# Reading a minibinder's interface with a MarR family regulator

A glutamate sits on a loop of this target, placing a negative charge right beside an alanine and a leucine. The protein is a DNA-binding transcriptional regulator of the MarR family, and its partner here was a helical minibinder of 86 residues. Nothing below was measured: every structure and every effect on binding is a prediction.

Target sequence: MSDQTSNPPALDDQLCYALYSASMAIQRVYKPLLDDLGLTYPQYLVLNVLWAEDGQTVGAIAEKLALESSTLTPLLKRLEVAGLVKRTRNPQNERQVVVSLTDAGTAIRSKAGCLGNALLGASLQSPNDLSGLNSDVRRLRDAIYSQLGGWTTPA

Starting binder: SADAEDDAEDAAESEAAAENETDEQMFQRLQRRLERFFREFADGNATRRALKRAMLSMNFLLLQFPEDPRAQDLFFRLMAYLAALQ

Co-folded model of the target and the binder:
């Protein structure tokens, strides 16, 4: 490394590219499984939010996923048509739409377990290694957003 | 602000995000938002609100259309602009 002028990192040292290309690889592993379930990846993430805590507003789901409510609306409609969620107006605030799982939306969680197994198999990583990586990546993301503003993680 | 027409366009785009929006309609709406951000940034007129909307839009495009070459192009263009902010 020259001491006179810093050079940009080599490609293998470009963290942004590494994270981007790893995300692409993971989504390629998931895609055939999500297709069999009739879900897109952001729909799967919506279901993950609801499986952890049901009955959330569209705005709360959007915030947790770093998306806008207007982006979620057509996805949520498709999930509702598929019979996986229901959308209801909050009687105390009719501007809020609350999203709840149906019995089918709750039940599909077990079918989605295959995504975790597929990632373990394709990555050749242990569960502990993937968990540690996830924690490190989330910590990096949260630190950057804390400086820039914008997406905030749930408390 | 000088972005009043831009804000009206963003509001109209939000209204056009009807629940029956197709994937291609959604892509084009978010692409227009990102292209607008790129113009505003190049002109020195980008607002904090526009940056936030651009980042949220790009997040969705990568989640929904990860292998679409248009989404990949938009991503690398956004990264170039964010690097220039540093």
């Amino acid at each position: 490394m020259s001491d006179q002028t810093s050079n940009p990192p080599a490609l293998d040292d470009q963290l942004c590219y590494a994270l981007y290309s790893a995300s692409m690889a993971i989504q390629r592993v998931y895609k055939p499984l999500l297709d069999d379930l009739g879900l897109t990846y952001p729909q799967y993430l919506v279901l993950n939010v609801l499986w952890a805590e049901d009955g959330q507003t569209v705005g709360a789901i959007a915030e947790k996923l770093a998306l806008e409510s207007s982006t979620l609306t057509p996805l949520l409609k498709r999930l509702e048509v598929a019979g996986l969620v229901k959308r209801t107006r909050n009687p105390q605030n009719e501007r809020q739409v609350v999203v709840s799982l149906t019995d089918a939306g709750t039940a599909i969680r077990s079918k989605a377990g295959c995504l975790g197994n597929a990632l373990l198999g394709a990555s050749l990583q242990s569960p502990n290694d993937l968990s540690g990586l996830n924690s490190d990546v989330r910590r990096l993301r949260d630190a950057i957003y804390s400086q820039l503003g914008g997406w905030t993680t749930p408390a | 602000s000088a972005d009043a027409e831009d804000d009206a366009e963003d509001a109209a785009e939000s209204e056009a995000a009807a629940e029956n929006e197709t994937d291609e309609q959604m892509f084009q709406r978010l692409q227009r938002r990102l292209e607008r951000f790129f113009r505003e940034f190049a002109d020195g007129n980008a607002t904090r609100r526009a940056l936030k909307r651009a980042m949220l839009s790009m997040n969705f495009l990568l989640l929904q259309f990860p292998e679409d070459p248009r989404a990949q192009d938009l991503f690398f263009r956004l990264m170039a602009y964010l690097a220039a902010l540093q």

In the starting model, binder helix 4 lay against the target loop carrying A66, L67 and E68. Helices 2 and 3 met the target's T73, P74, K77 and R78, while helix 5 covered its C16, Y17 and Y20. Each mutant was made from, and compared with, the best design so far, called the reference. All replacements were in the binder.

## 1. L56→K and Q72→N

The predicted outcome of L56→K with Q72→N was a loss of target engagement. Binder L56 had rested against the target's A66 and E68, and binder Q72 against its Y20. A lysine near a glutamate might look attractive, but the mutant could not be placed reliably on the target, so there were no new contacts to explain the result. The starting design remained the reference.

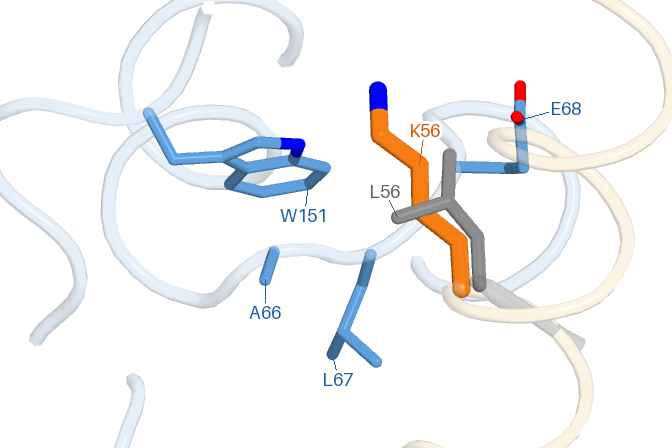
L56→K beside target A66, L67, E68 and W151, with the old side chain in gray, the new one in orange and target residues in blue. Each close-up shows one of several predicted models, with close polar atoms joined by dashes; only those that persist from model to model count as bonds in the text.

## 2. D10→E and A18→L

Compared with the reference, the binder carrying D10→E and A18→L showed a large gain in predicted affinity. Position 10, in helix 1, made no lasting contact with either acid in place. In helix 2, A18 had only grazed the target's P74, whereas leucine also brushed its S70 and T73.

A longer nonpolar side chain may have covered that helix better, but such light contacts hardly explain so large a gain, and neither replacement was tested alone. Both were carried forward.

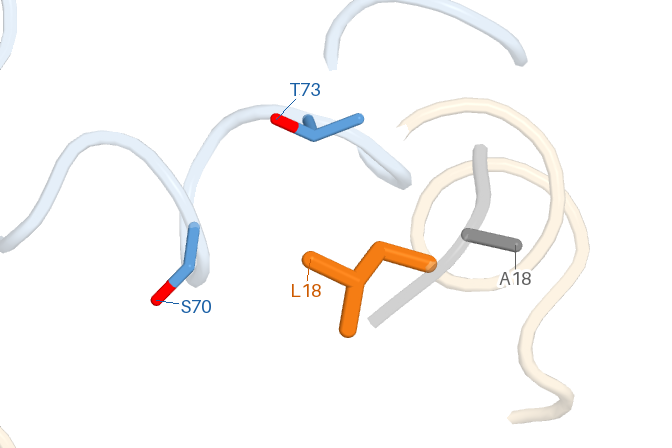
A18→L with target S70 and T73.

## 3. L18→F and T22→F

Modelled binding strength for the L18→F, T22→F mutant was far lower than for the reference. In a binder loop, F22 settled against the target's P74 and R78, where threonine had only skimmed R78. However, F18 kept none of leucine's light contacts, and binder E19 lost its salt bridges to target K77 and R87. The bulky rings may have nudged helix 2 out of position. Neither was kept.

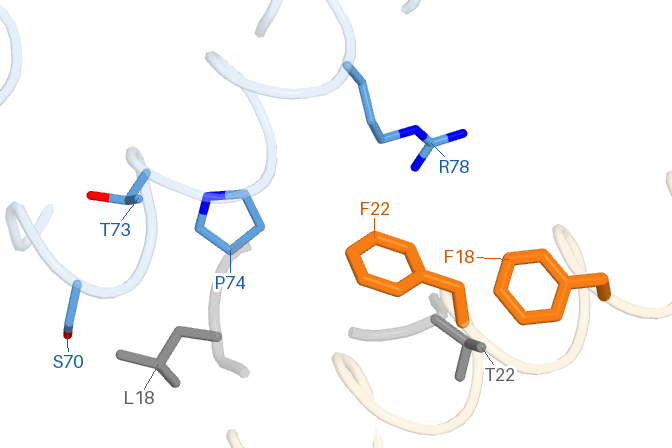
T22→F and L18→F with target S70, T73, P74 and R78.

## 4. R48→V

For predicted engagement of the target, R48→V made essentially no difference. The arginine, in helix 4, had hydrogen-bonded to the backbone of target L148 and G149, and valine found no regular partner. Elsewhere, binder L18 gained packing against target S70, and binder L63 against target L67. Those gains may have compensated, or the hydrogen bonds may have offered little over bonds to water. The reference kept R48.

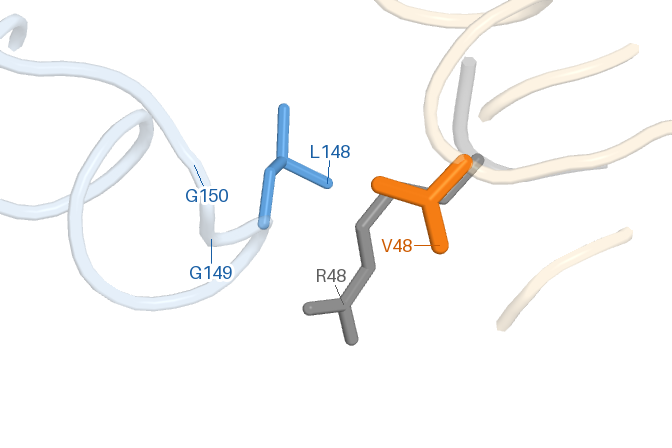
R48→V with target L148, G149 and G150.

## 5. S57→R

Against the reference, the binder carrying S57→R gained predicted affinity. From helix 4, serine had scarcely reached the target's E68. Arginine lay along that glutamate and formed a salt bridge with it, while binder R33 and R53 gave up theirs. Binder L18 also closed in on target S70.

Position 57 was probably the better place from which to meet this charge, since it combined ion pairing with close packing. R57 joined the reference.

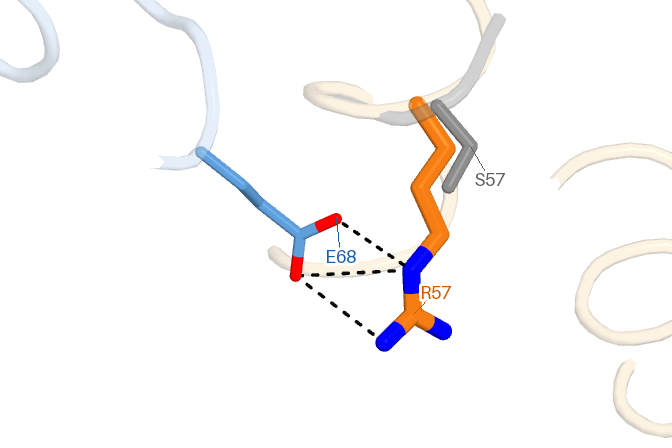
S57→R with target E68.

## 6. R29→T

Computed binding for the R29→T mutant was much weaker than for the reference. R29, in helix 3, had made only glancing contact with the target's S70 and T71, and threonine lost even that. Further off, binder L18 lost its packing against target T73, and binder E19 its salt bridge to target R87.

The direct contacts explain little here. Threonine is short, branched near the backbone and less suited to helices, so it may have unsettled this part of the binder. R29 stayed.

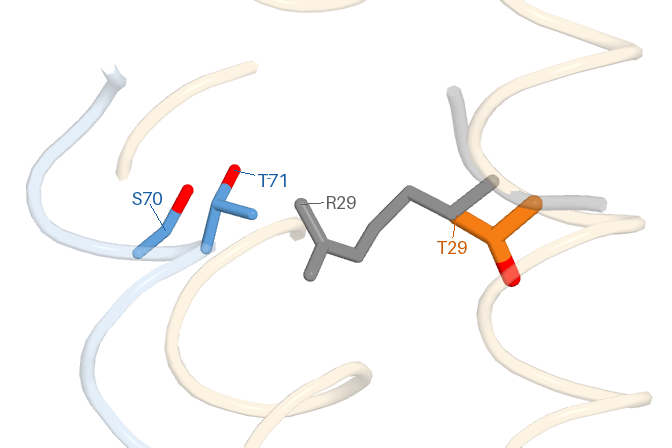
R29→T with target S70 and T71.

## 7. F60→L and F76→S

Together, F60→L and F76→S brought a loss in predicted engagement. In helix 4, L60 preserved phenylalanine's contacts with target L67 and T71 but missed L75. In helix 5, serine gave up the packing of F76 against target Y17 and Y20. Binder helix 3 picked up contacts, while binder R48 and K52 lost hydrogen bonds to the target backbone.

Taking an aromatic ring away from the tyrosines was a plausible cost, though the pair could not be separated. Both replacements were dropped.

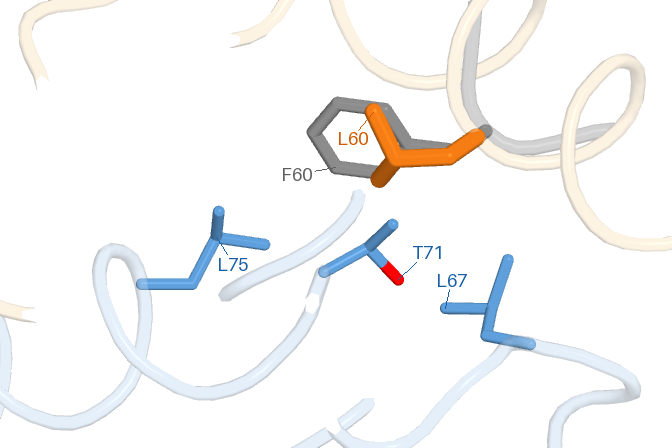
F60→L with target L67, T71 and L75.

## 8. E67→D and F76→D

Relative to the reference, the binder with E67→D and F76→D lost predicted affinity. The shorter acid at loop position 67 held the salt bridge to target R28 but no longer packed against it. D76 had no stable contact with target Y17 or Y20.

This mutant and the previous one both removed F76, which suggested that the tyrosines prefer a large nonpolar neighbor, although neither isolated the effect. The reference was unchanged.

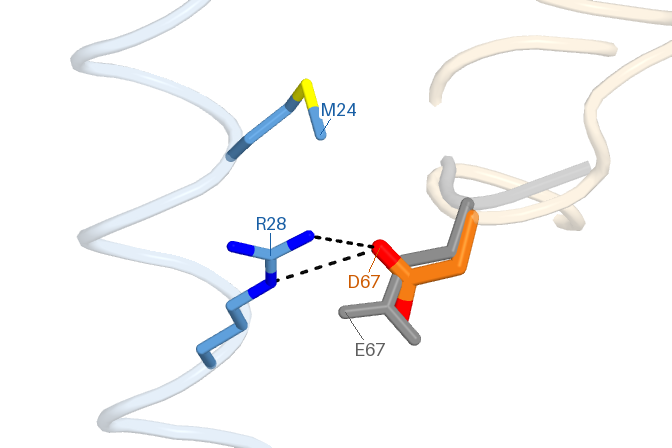
E67→D with target M24 and R28.

## 9. E21→L and F75→T

Predicted binding strength for the E21→L, F75→T mutant was higher than for the reference. Loop residue 21 hydrogen-bonded to target R78 through its backbone, so that bond survived the new side chain. In helix 5, T75 only brushed target Y20, on which phenylalanine had rested.

Elsewhere, binder M26 reached target L75, and binder R29 and L62 gained hydrogen bonds to target S70 and Q27, respectively, while binder Q64 let go of target T40. The benefit may have come from a small resettling of the interface, with neither replacement clearly responsible. Both were carried forward.

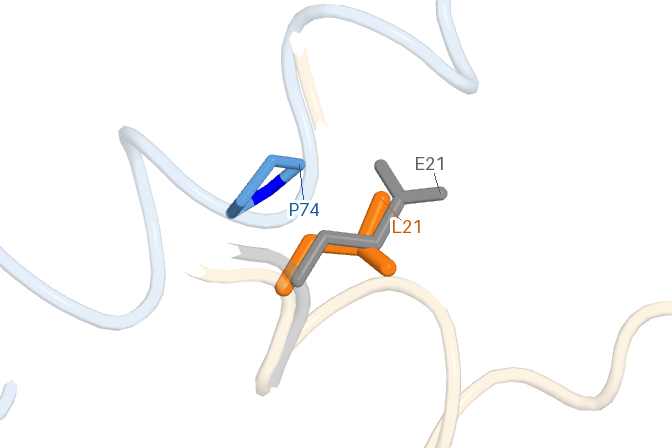
E21→L with target P74.

## 10. N20→Q and F60→Y

The computed effect of N20→Q with F60→Y on engagement was negligible. In helix 2, Q20 lost asparagine's faint contact with target K77, and binder E19 lost its salt bridge to that lysine. Y60 stayed on target L67 and T71 while trading L75 for P42.

The site apparently accepted either aromatic ring, and contact between binder position 60 and target L75 seemed dispensable. The reference kept N20 and F60.

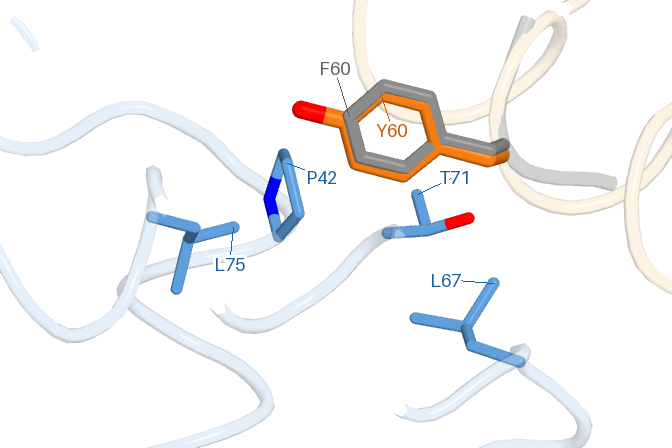
F60→Y with target P42, L67, T71 and L75.

## 11. D23→R

The binder carrying D23→R showed less predicted affinity than the reference. D23, in helix 3, had formed a salt bridge with target R78, which the new arginine hardly touched. Swapping an attraction for like charges was the likely cost. A new salt bridge from binder E15 to target R87 and extra packing on target T40 and P42 did not make up for it, and D23 stayed.

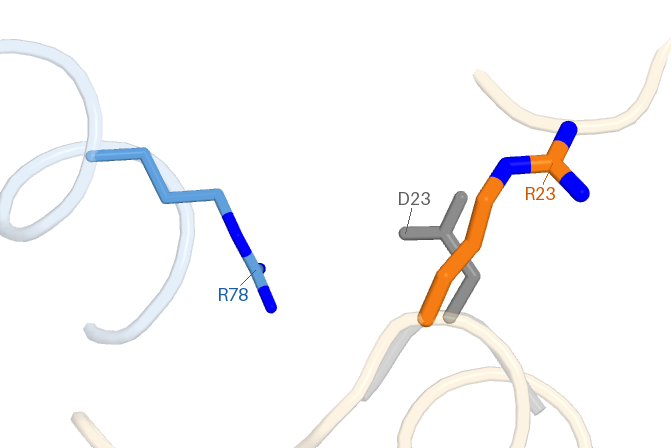
D23→R with target R78.

## 12. L56→A and P66→Y

Expected binding strength for the L56→A, P66→Y mutant was about level with the reference. In helix 4, alanine kept contact with target L67 but gave up A66 and E68. In the following binder loop, tyrosine held on to target Q27 but not M24.

New contacts, including a salt bridge from binder R53 to target E68, may have offset those losses. At least in this pairing, position 56 did not need leucine's bulk. Neither replacement was adopted.

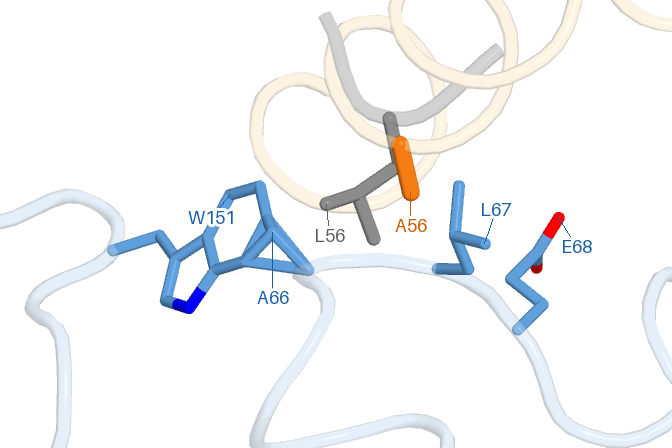
L56→A with target A66, L67, E68 and W151.

## 13. R57→S

The outcome of R57→S was a loss in modelled engagement. Serine once more fell almost short of target E68, and binder R33 and R53 resumed their salt bridges to it. This mirrored mutant 5 in a newer background, supporting the idea that the placement of a positive charge mattered more than simply having arginines nearby. R57 was retained.

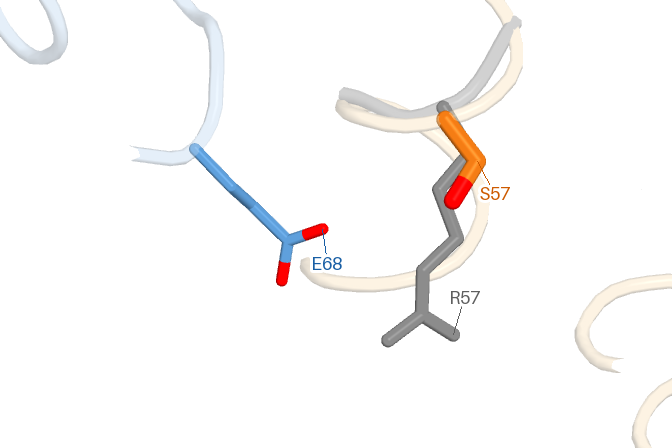
R57→S with target E68.

## 14. D23→Q and Q64→Y

Compared with the reference, the binder bearing D23→Q and Q64→Y lost computed affinity. Neutral glutamine could not preserve the salt bridge to target R78. In helix 4, Y64 spread over target T40, P42 and L75, where glutamine had met only P42, but binder M26 came off target L75 and binder F76 off target Y20.

The missing acid would fit the result for D23→R, although crowding by the tyrosine may also have contributed. The reference stood.

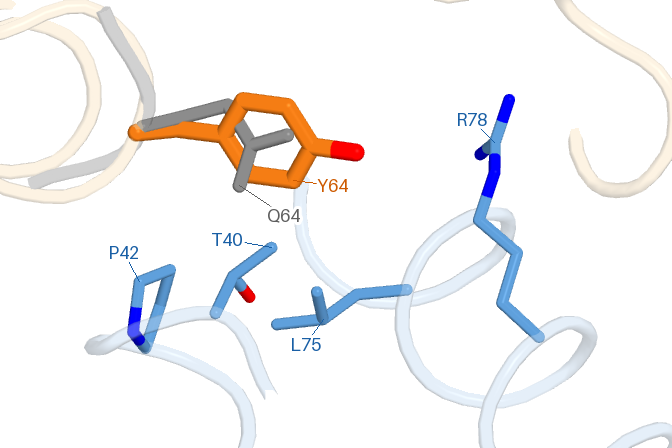
Q64→Y with target T40, P42, L75 and R78.

## 15. L21→Y and K52→R

Predicted binding for the L21→Y, K52→R mutant roughly matched the reference. Tyrosine made the same backbone hydrogen bond to target R78 as leucine and glutamate had. In helix 4, R52 kept lysine's contact with target W151 and added packing and a hydrogen bond at the backbone of G150.

Meanwhile, binder M26 shifted from target L75 to T71, and binder P66 left target M24. The changes apparently balanced out, and neither replacement was kept.

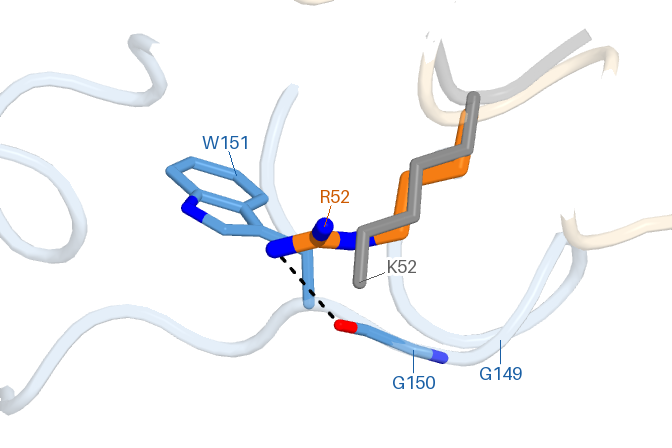
K52→R with target G149, G150 and W151.

## 16. N59→I and F60→D

The predicted result of N59→I with F60→D was a large loss of engagement. In helix 4, N59 had hydrogen-bonded to the backbone of target A66, and F60 had nestled among target L67, T71 and L75.

No dependable bound arrangement emerged for the mutant, so any explanation rests on chemistry. Isoleucine's side chain cannot form that hydrogen bond, and aspartate would be costly to bury against a mostly nonpolar patch. Both replacements were discarded.

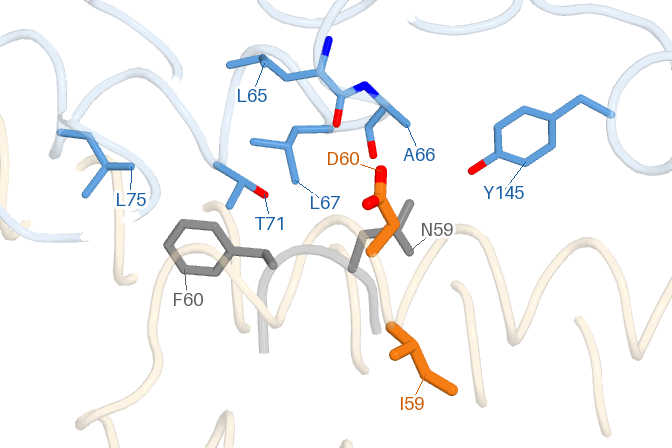
F60→D and N59→I, laid onto the reference's pose, with target L65, A66, L67, T71, L75 and Y145.

## The best design

Mutant 9 was the best overall, with far better predicted binding than the start. It carried D10→E, A18→L, E21→L, S57→R and F75→T, and its interface was modelled with confidence.

Final binder: SADAEDDAEEAAESEAALENLTDEQMFQRLQRRLERFFREFADGNATRRALKRAMLRMNFLLLQFPEDPRAQDLTFRLMAYLAALQ

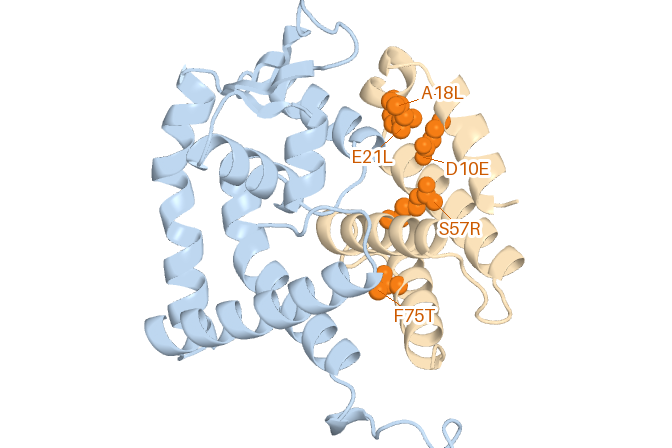
The whole final complex, with the target in pale blue, the binder in pale orange and side chains that differ from the start as orange spheres.

## What this target wants from a binder

The predictions favored well-placed opposite charges: arginine at binder position 57 for target E68, and aspartate at 23 for target R78. Single replacements supported both, as they did arginine over threonine at 29. On helix 2, the favored designs had leucine at 18 beside target S70 and T73, with E19 paired to target K77 and R87.

The nonpolar center of the modelled interface lay on binder helix 4, with an aromatic ring at 60 against target L67 and T71, and L63 against target Y41, P42 and L45. Alongside, binder N59 bonded to the target backbone, while F76 on helix 5 covered target Y17 and Y20. These preferences were less certain, resting on contacts and paired replacements. Binder positions 21, 48, 52, 56, 66 and 75 each tolerated at least one alternative.

The predictions argued against removing the charges at binder positions 23, 29 or 57 and, within the pairs tried, against phenylalanines at 18 and 22, lysine at 56 with asparagine at 72, isoleucine at 59 with aspartate at 60, and a small polar or acidic residue at 76.